# Mutating an antibody Fv against YhbY

The target is the ribosome assembly RNA-binding protein YhbY from Gammaproteobacteria.

Target sequence: MELSERQKRYLRALGHRLQPVVRLGAAGASEAVVQELDRALAHHELLKVKVRAADRRQRDALLARLCEATGAALVLRIGHTALLYRPRPEDPRIKLPPP

Starting Fv, with heavy (H:) and light (L:) chains each numbered sequentially: VH: EVQLVESGGGLVQPGGSLRLSCAASGFTIGDYWIHWVRQAPGKGLEWVASIFHDYGVTYYADSVKGRFTISADTSKNTAYLQMNSLRAEDTAVYYCARDAPYVGIGPVLDYWGQGTLVTVSS VL: DIQMTQSPSSLSASVGDRVTITCRASQSIDDDLAWYQQKPGKAPKLLIYSASTLQSGVPSRFSGSRSGTDFTLTISSLQPEDFATYYCQQSYRTSLTFGEGTKVEIK

Computed backbone of the complex, before any changes:
Amino acid sequence: MELSERQKRYLRALGHRLQPVVRLGAAGASEAVVQELDRALAHHELLKVKVRAADRRQRDALLARLCEATGAALVLRIGHTALLYRPRPEDPRIKLPPP
Amino acid sequence: EVQLVESGGGLVQPGGSLRLSCAASGFTIGDYWIHWVRQAPGKGLEWVASIFHDYGVTYYADSVKGRFTISADTSKNTAYLQMNSLRAEDTAVYYCARDAPYVGIGPVLDYWGQGTLVTVSS
Amino acid sequence: DIQMTQSPSSLSASVGDRVTITCRASQSIDDDLAWYQQKPGKAPKLLIYSASTLQSGVPSRFSGSRSGTDFTLTISSLQPEDFATYYCQQSYRTSLTFGEGTKVEIK
């Protein structure tokens, strides 16, 4: 999905102090991890994941794979933490500001 | 300890202006959602405006859009509500409150100031 | 948008009574509901968040529960300091929507 800078700032503000709800290890994006992330996104819409990877390239590749598998947008990536967003299809909890 | 102290309320004529202040202590105001919530005499609670200063994000209730401006000054650790074109229906006690960031994405207000009374009357 | 309907609007009770206040959401909001207590001339005070989690420092006689879209605040044994107005608030969406309030009065 495509988010404006205003919408990204809004989501970053909402997520600023959220705690990670999914932790990703060096084992990568297993089917079980994708299913866990999918359920968490359906419930929360906006959430943090903690990523433990050997280097920056592996971390970014893992996040890209997870976003593709779940349909989530990557809102922010800082250090070992990423902020992911996926609205509910019909009645989202988060009302984004106009672009 | 976390504290919020409102000031700037008073008596003002319709069409007039007031600026409310919300001085914060015990936390950095720019790191949290700050909300203004008002309560007309004998009535319930009504949200007015919200700010997350460090991300440059502000929101307003439809009833105050275009008339009120929420802002903050991190050097003074203070939020403000500039109220212009005041109407009789804006008469209320105005509270500022801090969002409890651990509870998820919907706001939950864990600390409130004591409130400041704004009376809009001829 | 999500409307929060509180009942009753007021009630009278004696010290020691079990008091129950209900808040109904106009749609599913999961457990995302907060309860506030407000005494005359004072700011609201957070009692409960996430439907049933007590805020730090809140006495254990307060409890919250959920059944579908119906949320309940219970005071197991009413104390003199509990005479106040109680508000629910949905914390499911980013908007702040309060119930109309329930005034708990002596006798």

All structures and binding effects described here are computed predictions rather than measurements.

## 1. H:F52V, L:Q27T and L:D32Q

Do these mutations leave predicted binding better or worse than in the starting Fv?

Far worse, so the starting Fv remains the parent sequence. In the parent, H:Phe52 rests against target Ala13 and His16, L:Gln27 grazes target Asp91, and L:Asp32 forms a salt bridge with target Arg93. The mutant cannot be placed reliably. Reduced packing and a lost charge pair are both plausible causes.

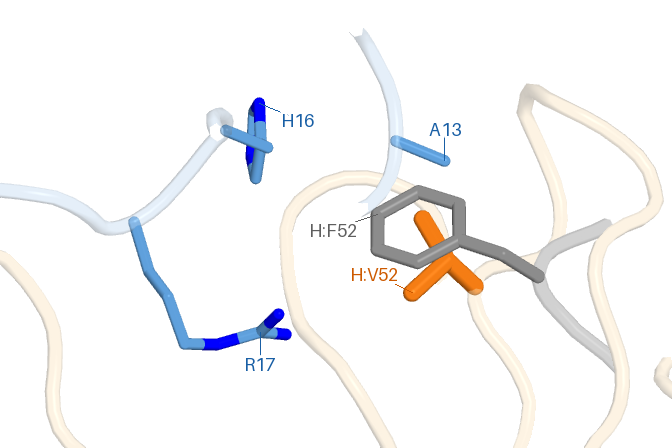
H:F52V beside target Ala13, His16 and Arg17, with the old side chain gray, the new one orange and target residues blue. The close-ups each come from a single predicted structure, whose polar contacts are dashed; the description keeps to bonds found in a majority of the models.

## 2. L:D30K and L:S91G

Is the predicted effect of this pair on affinity positive, negative or null?

Strongly negative, and no dependable binding orientation emerges. The parent's contacts explain little: L:Asp30 only brushes target His43, Arg88 and Arg93, and L:Ser91 has no consistent partner. Lysine might be repelled by the arginines, or glycine might loosen CDR-L3.

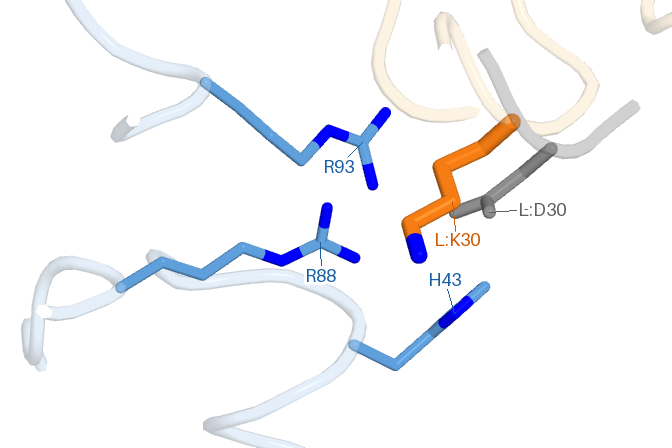
L:D30K overlaid on the parent's pose, near target His43, Arg88 and Arg93.

## 3. H:F52M and H:P101K

How would you characterise the effect of these mutations on binding?

Favourable: predicted binding improves, and this mutant becomes the parent sequence. In CDR-H2, H:Met52 keeps phenylalanine's packing against target Ala13 and His16. In CDR-H3, H:Lys101 touches target Arg17 less than proline does.

Nearby, H:Tyr102 gains a backbone hydrogen bond with target Arg17 and contact with Leu18, while the H:Asp31 backbone bonds to target His16. More flexible residues may let the loops settle, but neither mutation can be credited alone.

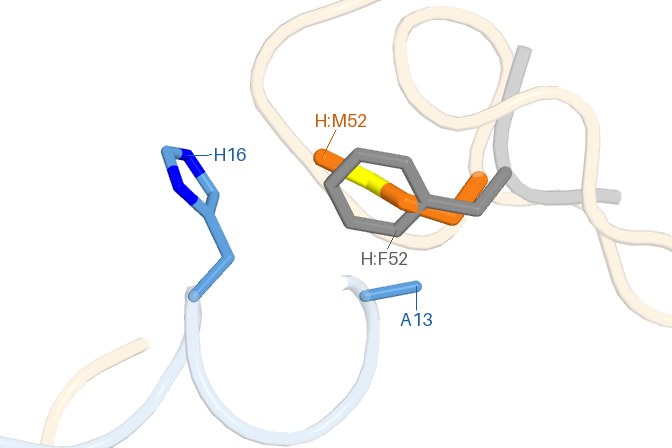
H:F52M beside target Ala13 and His16.

## 4. H:G56E and L:Y92Q

Would this mutant be preferred over the parent sequence for engaging YhbY?

No, the parent is predicted to bind better. H:Glu56, like the glycine it replaces, only skims target Arg9. L:Tyr92 hydrogen-bonds to target Arg88, lies against Arg93 and bonds to it through the backbone, whereas glutamine keeps only a glancing contact.

L:Arg93 also loses its salt bridge to target Asp91. A new bridge from L:Asp30 to target Arg93 apparently fails to offset the weakened CDR-L3 contacts.

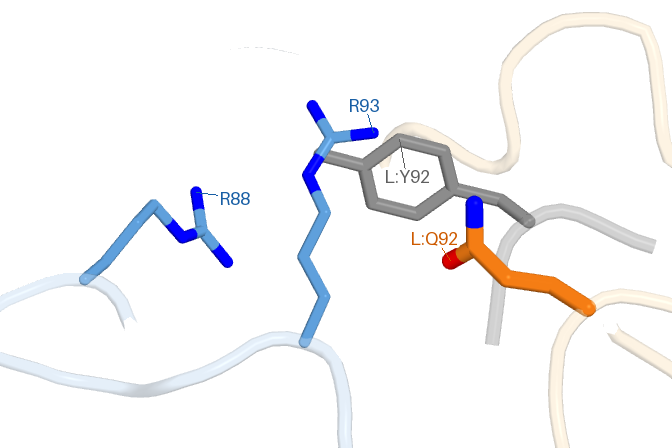
L:Y92Q beside target Arg88 and Arg93.

## 5. H:Y59V, H:Y102S and L:D30G

Do these mutations make the Fv a weaker binder?

No, a stronger one is predicted, and all three are carried forward. H:Val59 gives up most of the contact with target Tyr10, and L:Gly30 loses a hydrogen bond to target His43. H:Ser102 sheds tyrosine's packing along target Arg17, Leu18 and Gln19 but keeps the backbone bond, which needs no ring.

H:Lys101 now lies against target Arg17, although the contacts alone do not explain the gain.

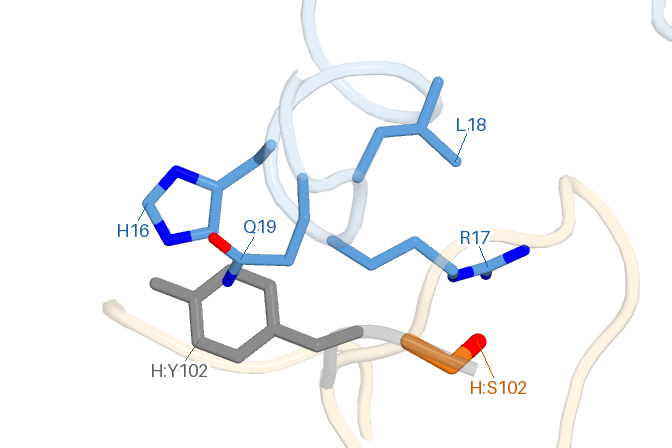
H:Y102S beside target His16, Arg17, Leu18 and Gln19.

## 6. H:Y55D, H:I105P and H:G106E

Is this mutant expected to bind better or worse than the parent sequence?

Much worse. H:Asp55 still hydrogen-bonds to target His16 but lacks the ring that covers it. H:Ile105 nestles among target Leu18, Leu46, Arg93 and Ile94, whereas proline packs only with His44 and Ile94.

H:Glu106 adds a salt bridge to target Arg93, and CDR-H3 gains hydrogen bonds. These polar contacts seem a poor exchange for the lost nonpolar packing.

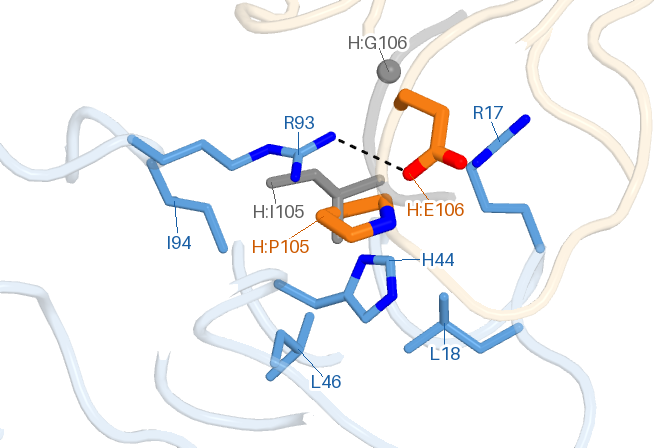
H:I105P and H:G106E among target Arg17, Leu18, His44, Leu46, Arg93 and Ile94.

## 7. H:W33D, H:P107W and L:R93N

Is the modelled change in affinity positive, negative or null?

Negative, by a wide margin. H:Trp33 in CDR-H1 covers target Ala13, Leu14 and Arg17 and hydrogen-bonds to the Ala13 backbone. Aspartate trades all this for a salt bridge to Arg17. H:Trp107 hardly reaches the target, just like proline, and L:Asn93 loses the salt bridge to target Asp91. Removing the broad ring from the target helix probably contributes.

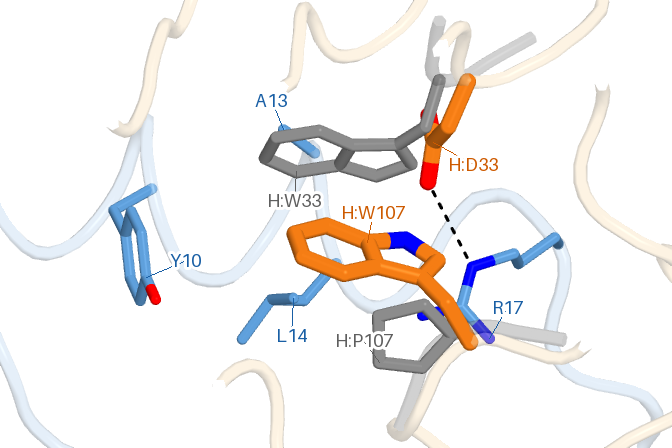
H:W33D and H:P107W beside target Tyr10, Ala13, Leu14 and Arg17.

## 8. H:V57M, H:K101E and L:R93L

What effect do these mutations have on predicted binding?

A very unfavourable one, with no trustworthy model of the complex. In the parent, H:Val57 fits against target Arg9, Tyr10 and Ala13, H:Lys101 meets target Arg17, and L:Arg93 pairs with target Asp91. Leucine cannot keep that salt bridge, methionine may crowd the helix, and glutamate reverses a charge. Their individual costs remain unknown.

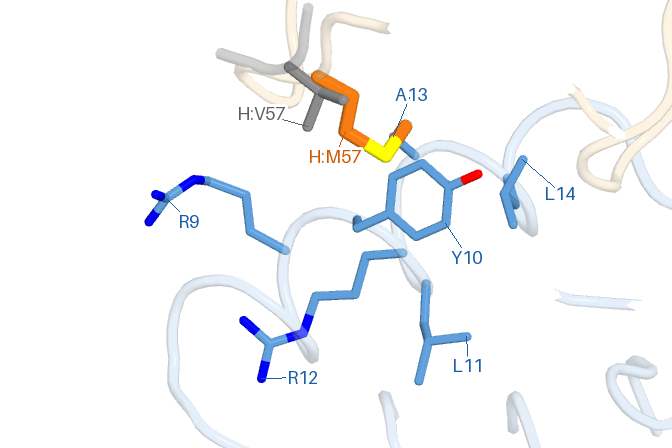
H:V57M overlaid on the parent's pose, beside target Arg9 through Leu14.

## 9. L:R93K

Would the L:R93K mutant be preferred over the parent sequence?

Yes, it is predicted to bind better and becomes the new parent. Lysine preserves the salt bridge to target Asp91 and the packing against target Arg93, without arginine's close approach to the positive target Lys95. Hydrogen bonds also appear from L:Gln27 to target Asp91 and from L:Thr94 to the target Lys95 backbone.

The gain belongs to this mutation alone, and plausibly comes from keeping an attraction while easing a repulsion.

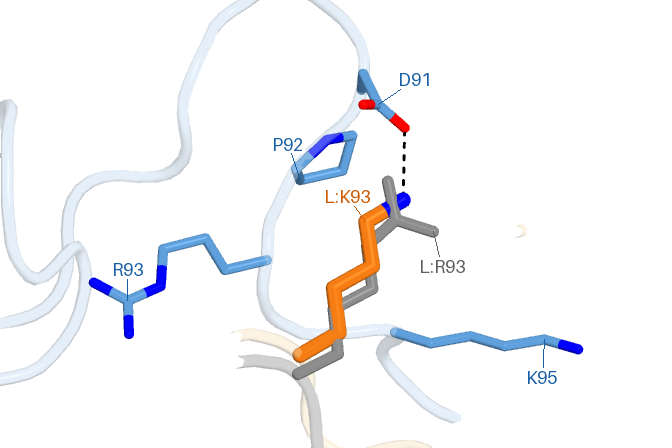
L:R93K beside target Asp91, Pro92, Arg93 and Lys95.

## 10. H:W33F and L:K93R

Does this pair weaken binding to YhbY?

Yes, predicted binding is weaker. H:Phe33 still meets target Ala13 and Leu14 but loses Tyr10 and Arg17. Lacking tryptophan's ring NH, it also loses the bond to the Ala13 backbone. L:Arg93 keeps lysine's main contacts, yet it undoes the previous improvement, so phenylalanine cannot be singled out for blame.

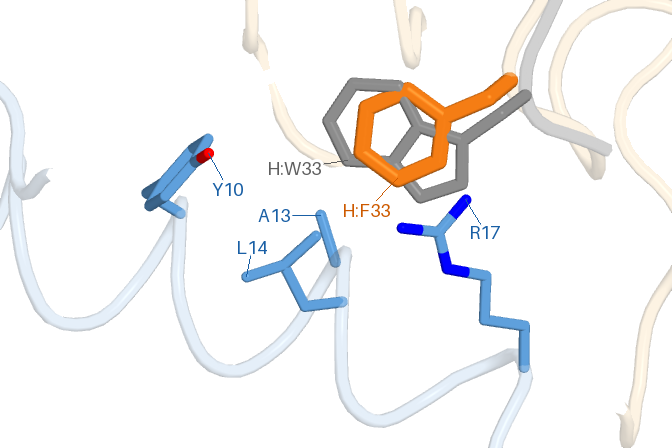
H:W33F beside target Tyr10, Ala13, Leu14 and Arg17.

## 11. H:Y55D

Does H:Y55D alone leave the Fv binding better or worse?

Far worse, by prediction. Tyrosine lies across target Arg12, Ala13 and His16. Aspartate retains a hydrogen bond to His16 but packs only against Ala13. H:Asp31 also loses its bonds to target His16, and H:Trp33 its contact with target Tyr10.

An acid might look suitable for this arginine-rich helix, but the ring's broad surface appears to matter more. This mutation could also account for much of the loss in mutant 6.

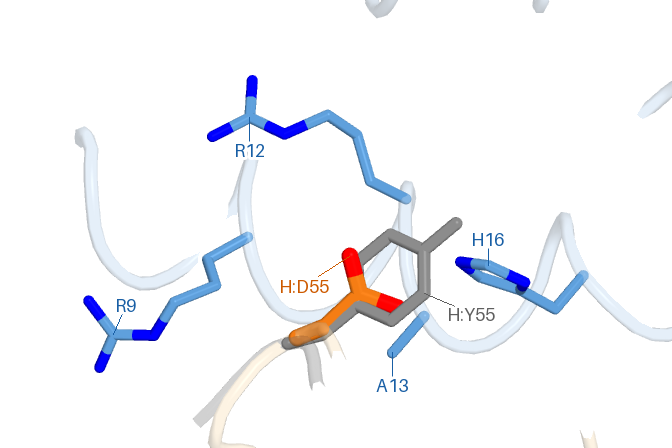
H:Y55D beside target Arg9, Arg12, Ala13 and His16.

## 12. H:W33V, H:Y55K and H:S102T

Is the computed effect on affinity positive, negative or null?

Sharply negative, and the mutant's position on the target is uncertain. It removes both H:Trp33 and H:Tyr55, which pack and hydrogen-bond around target Ala13, and introduces a positive charge near target Arg12. Those changes are likelier causes than adding a methyl group to H:Ser102, which bonds to target Arg17 and Gln19 in the parent.

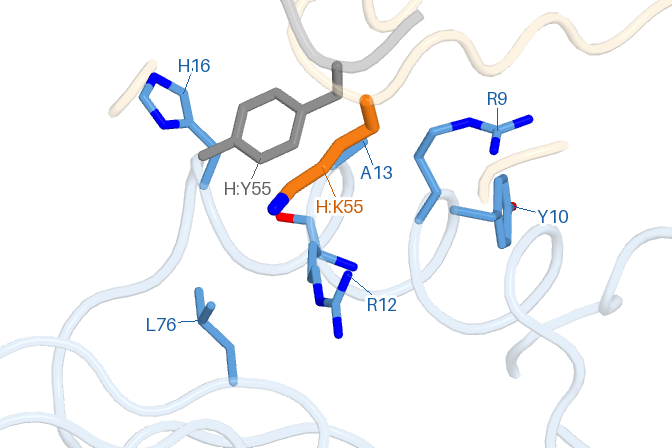
H:Y55K overlaid on the parent's pose, near target Arg9, Tyr10, Arg12, Ala13 and His16.

## 13. H:K101D and L:T94W

How would you describe this pair's effect on binding?

Unfavourable: predicted binding suffers greatly, and no reliable complex is obtained. In the parent, H:Lys101 rests on target Arg17, while L:Thr94 fits against target Leu14 and Ile94 and bonds to the target backbone at Arg93 and Lys95. Tryptophan may be too bulky for that space, and aspartate may not reproduce lysine's packing.

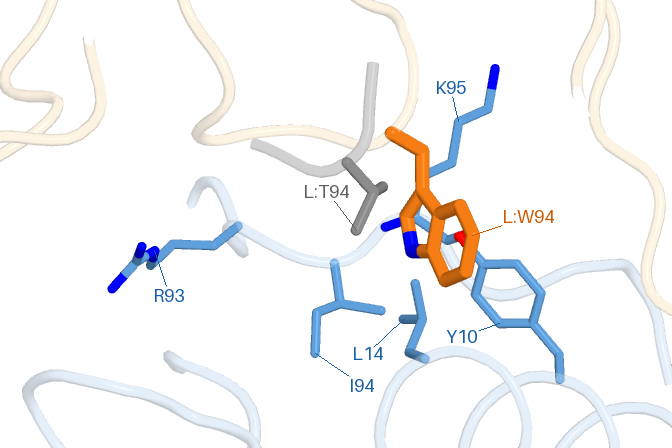
L:T94W overlaid on the parent's pose, among target Tyr10, Leu14, Arg93, Ile94 and Lys95.

## 14. H:K101T

Would you choose this mutant over the parent sequence for engaging the target?

No, the parent is expected to bind far better. With no settled orientation for the mutant, the cause is unclear. Threonine may lose lysine's packing against target Arg17 or distort CDR-H3. Charge is unlikely to be the whole explanation, since the starting Fv forms a modelled interface with uncharged proline here.

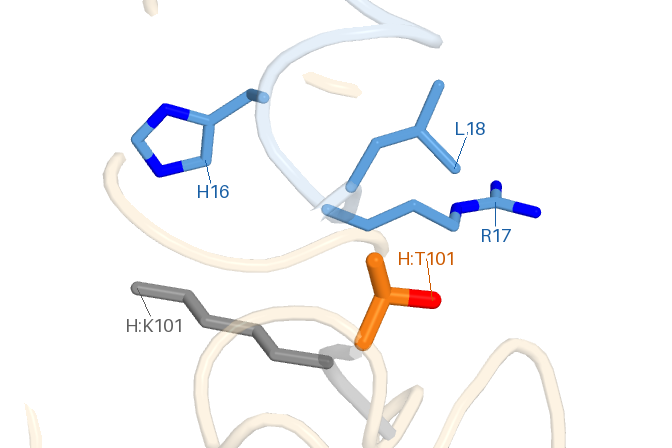
H:K101T overlaid on the parent's pose, beside target His16, Arg17 and Leu18.

## 15. H:M52K, H:S102D and L:T94Y

Do these mutations make a weaker binder?

Yes, a much weaker one is predicted. H:Lys52 keeps methionine's contacts with target Ala13 and His16 but brings a charge to them. H:Asp102 keeps the backbone bond to target Arg17 and loses Gln19. L:Tyr94 still meets target Leu14 and Ile94, without threonine's hydrogen bonds.

The Fv shifts, and H:Tyr55 loses its bond to target His16 while H:Ile105 parts from target Ile94. Added bulk or charge may be displacing the interface.

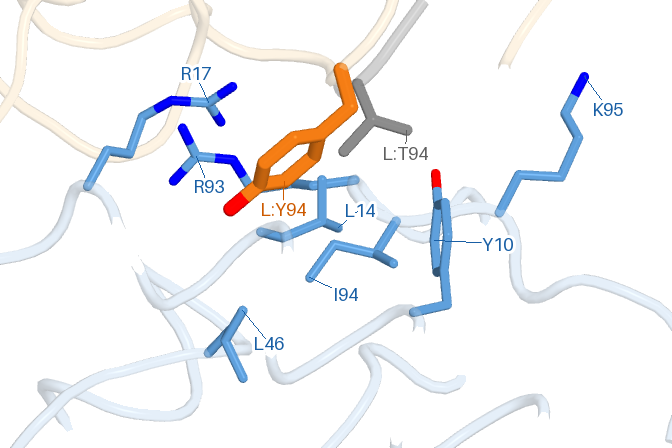
L:T94Y among target Tyr10, Leu14, Arg17, Leu46, Arg93, Ile94 and Lys95.

## 16. H:S102H, H:G104W and L:T94Q

Is predicted binding better or worse with these mutations?

Better, and all three are kept. H:Gly104 scarcely meets the target, whereas tryptophan reaches a largely nonpolar patch of target Val21, Ala40, His44 and Leu47. H:His102 makes its backbone bond with target Gln19 instead of Arg17. L:Gln94 keeps contact with target Leu14 but loses Ile94 and threonine's hydrogen bonds.

Target Arg17 exchanges a salt bridge with H:Asp99 for one with H:Asp31, and also engages H:Tyr32. The new tryptophan packing is an appealing explanation, but no mutant isolates it.

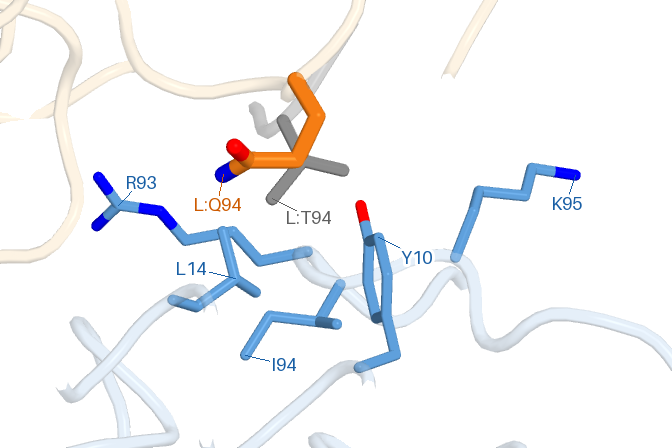
L:T94Q beside target Tyr10, Leu14, Arg93, Ile94 and Lys95.

## The resulting design and what YhbY favours

Mutant 16 is the best overall, with a confidently modelled interface and far better predicted binding than the start. Relative to that sequence, it carries H:F52M, H:Y59V, H:P101K, H:Y102H, H:G104W, L:D30G, L:R93K and L:T94Q.

Final sequence: VH: EVQLVESGGGLVQPGGSLRLSCAASGFTIGDYWIHWVRQAPGKGLEWVASIMHDYGVTVYADSVKGRFTISADTSKNTAYLQMNSLRAEDTAVYYCARDAKHVWIGPVLDYWGQGTLVTVSS VL: DIQMTQSPSSLSASVGDRVTITCRASQSIGDDLAWYQQKPGKAPKLLIYSASTLQSGVPSRFSGSRSGTDFTLTISSLQPEDFATYYCQQSYKQSLTFGEGTKVEIK

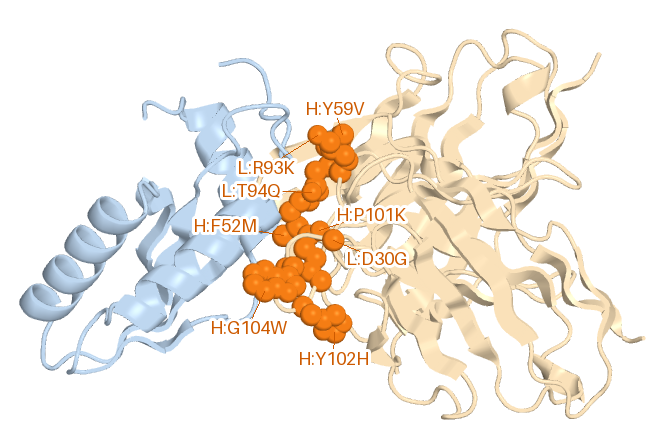
The final complex, with the target pale blue, the binder pale orange and side chains that differ from the start as orange spheres.

Along the target helix from Arg9 to His16, the predictions favour hydrogen-bonding aromatics at H:Trp33 and H:Tyr55, flanked by nonpolar H:Met52 and H:Val57. In CDR-H3 they favour the long H:Lys101, a backbone bond from H:102, and large hydrophobic residues: H:Trp104 against target Val21 and Leu47, and H:Ile105 against target Leu18, Leu46 and Ile94.

Around this core, the acids H:Asp31 and L:Asp32 pair with target Arg17 and Arg93 respectively. The ring of L:Tyr92 also covers target Arg93, and lysine is preferred to arginine at L:93.

The predictions argue against trading ring or hydrophobic packing for extra charge pairs and, less certainly, against a bulky aromatic at L:94. Single mutations support the preferences at H:55, H:101 and L:93, while the rest are inferred from combined mutations and modelled contacts.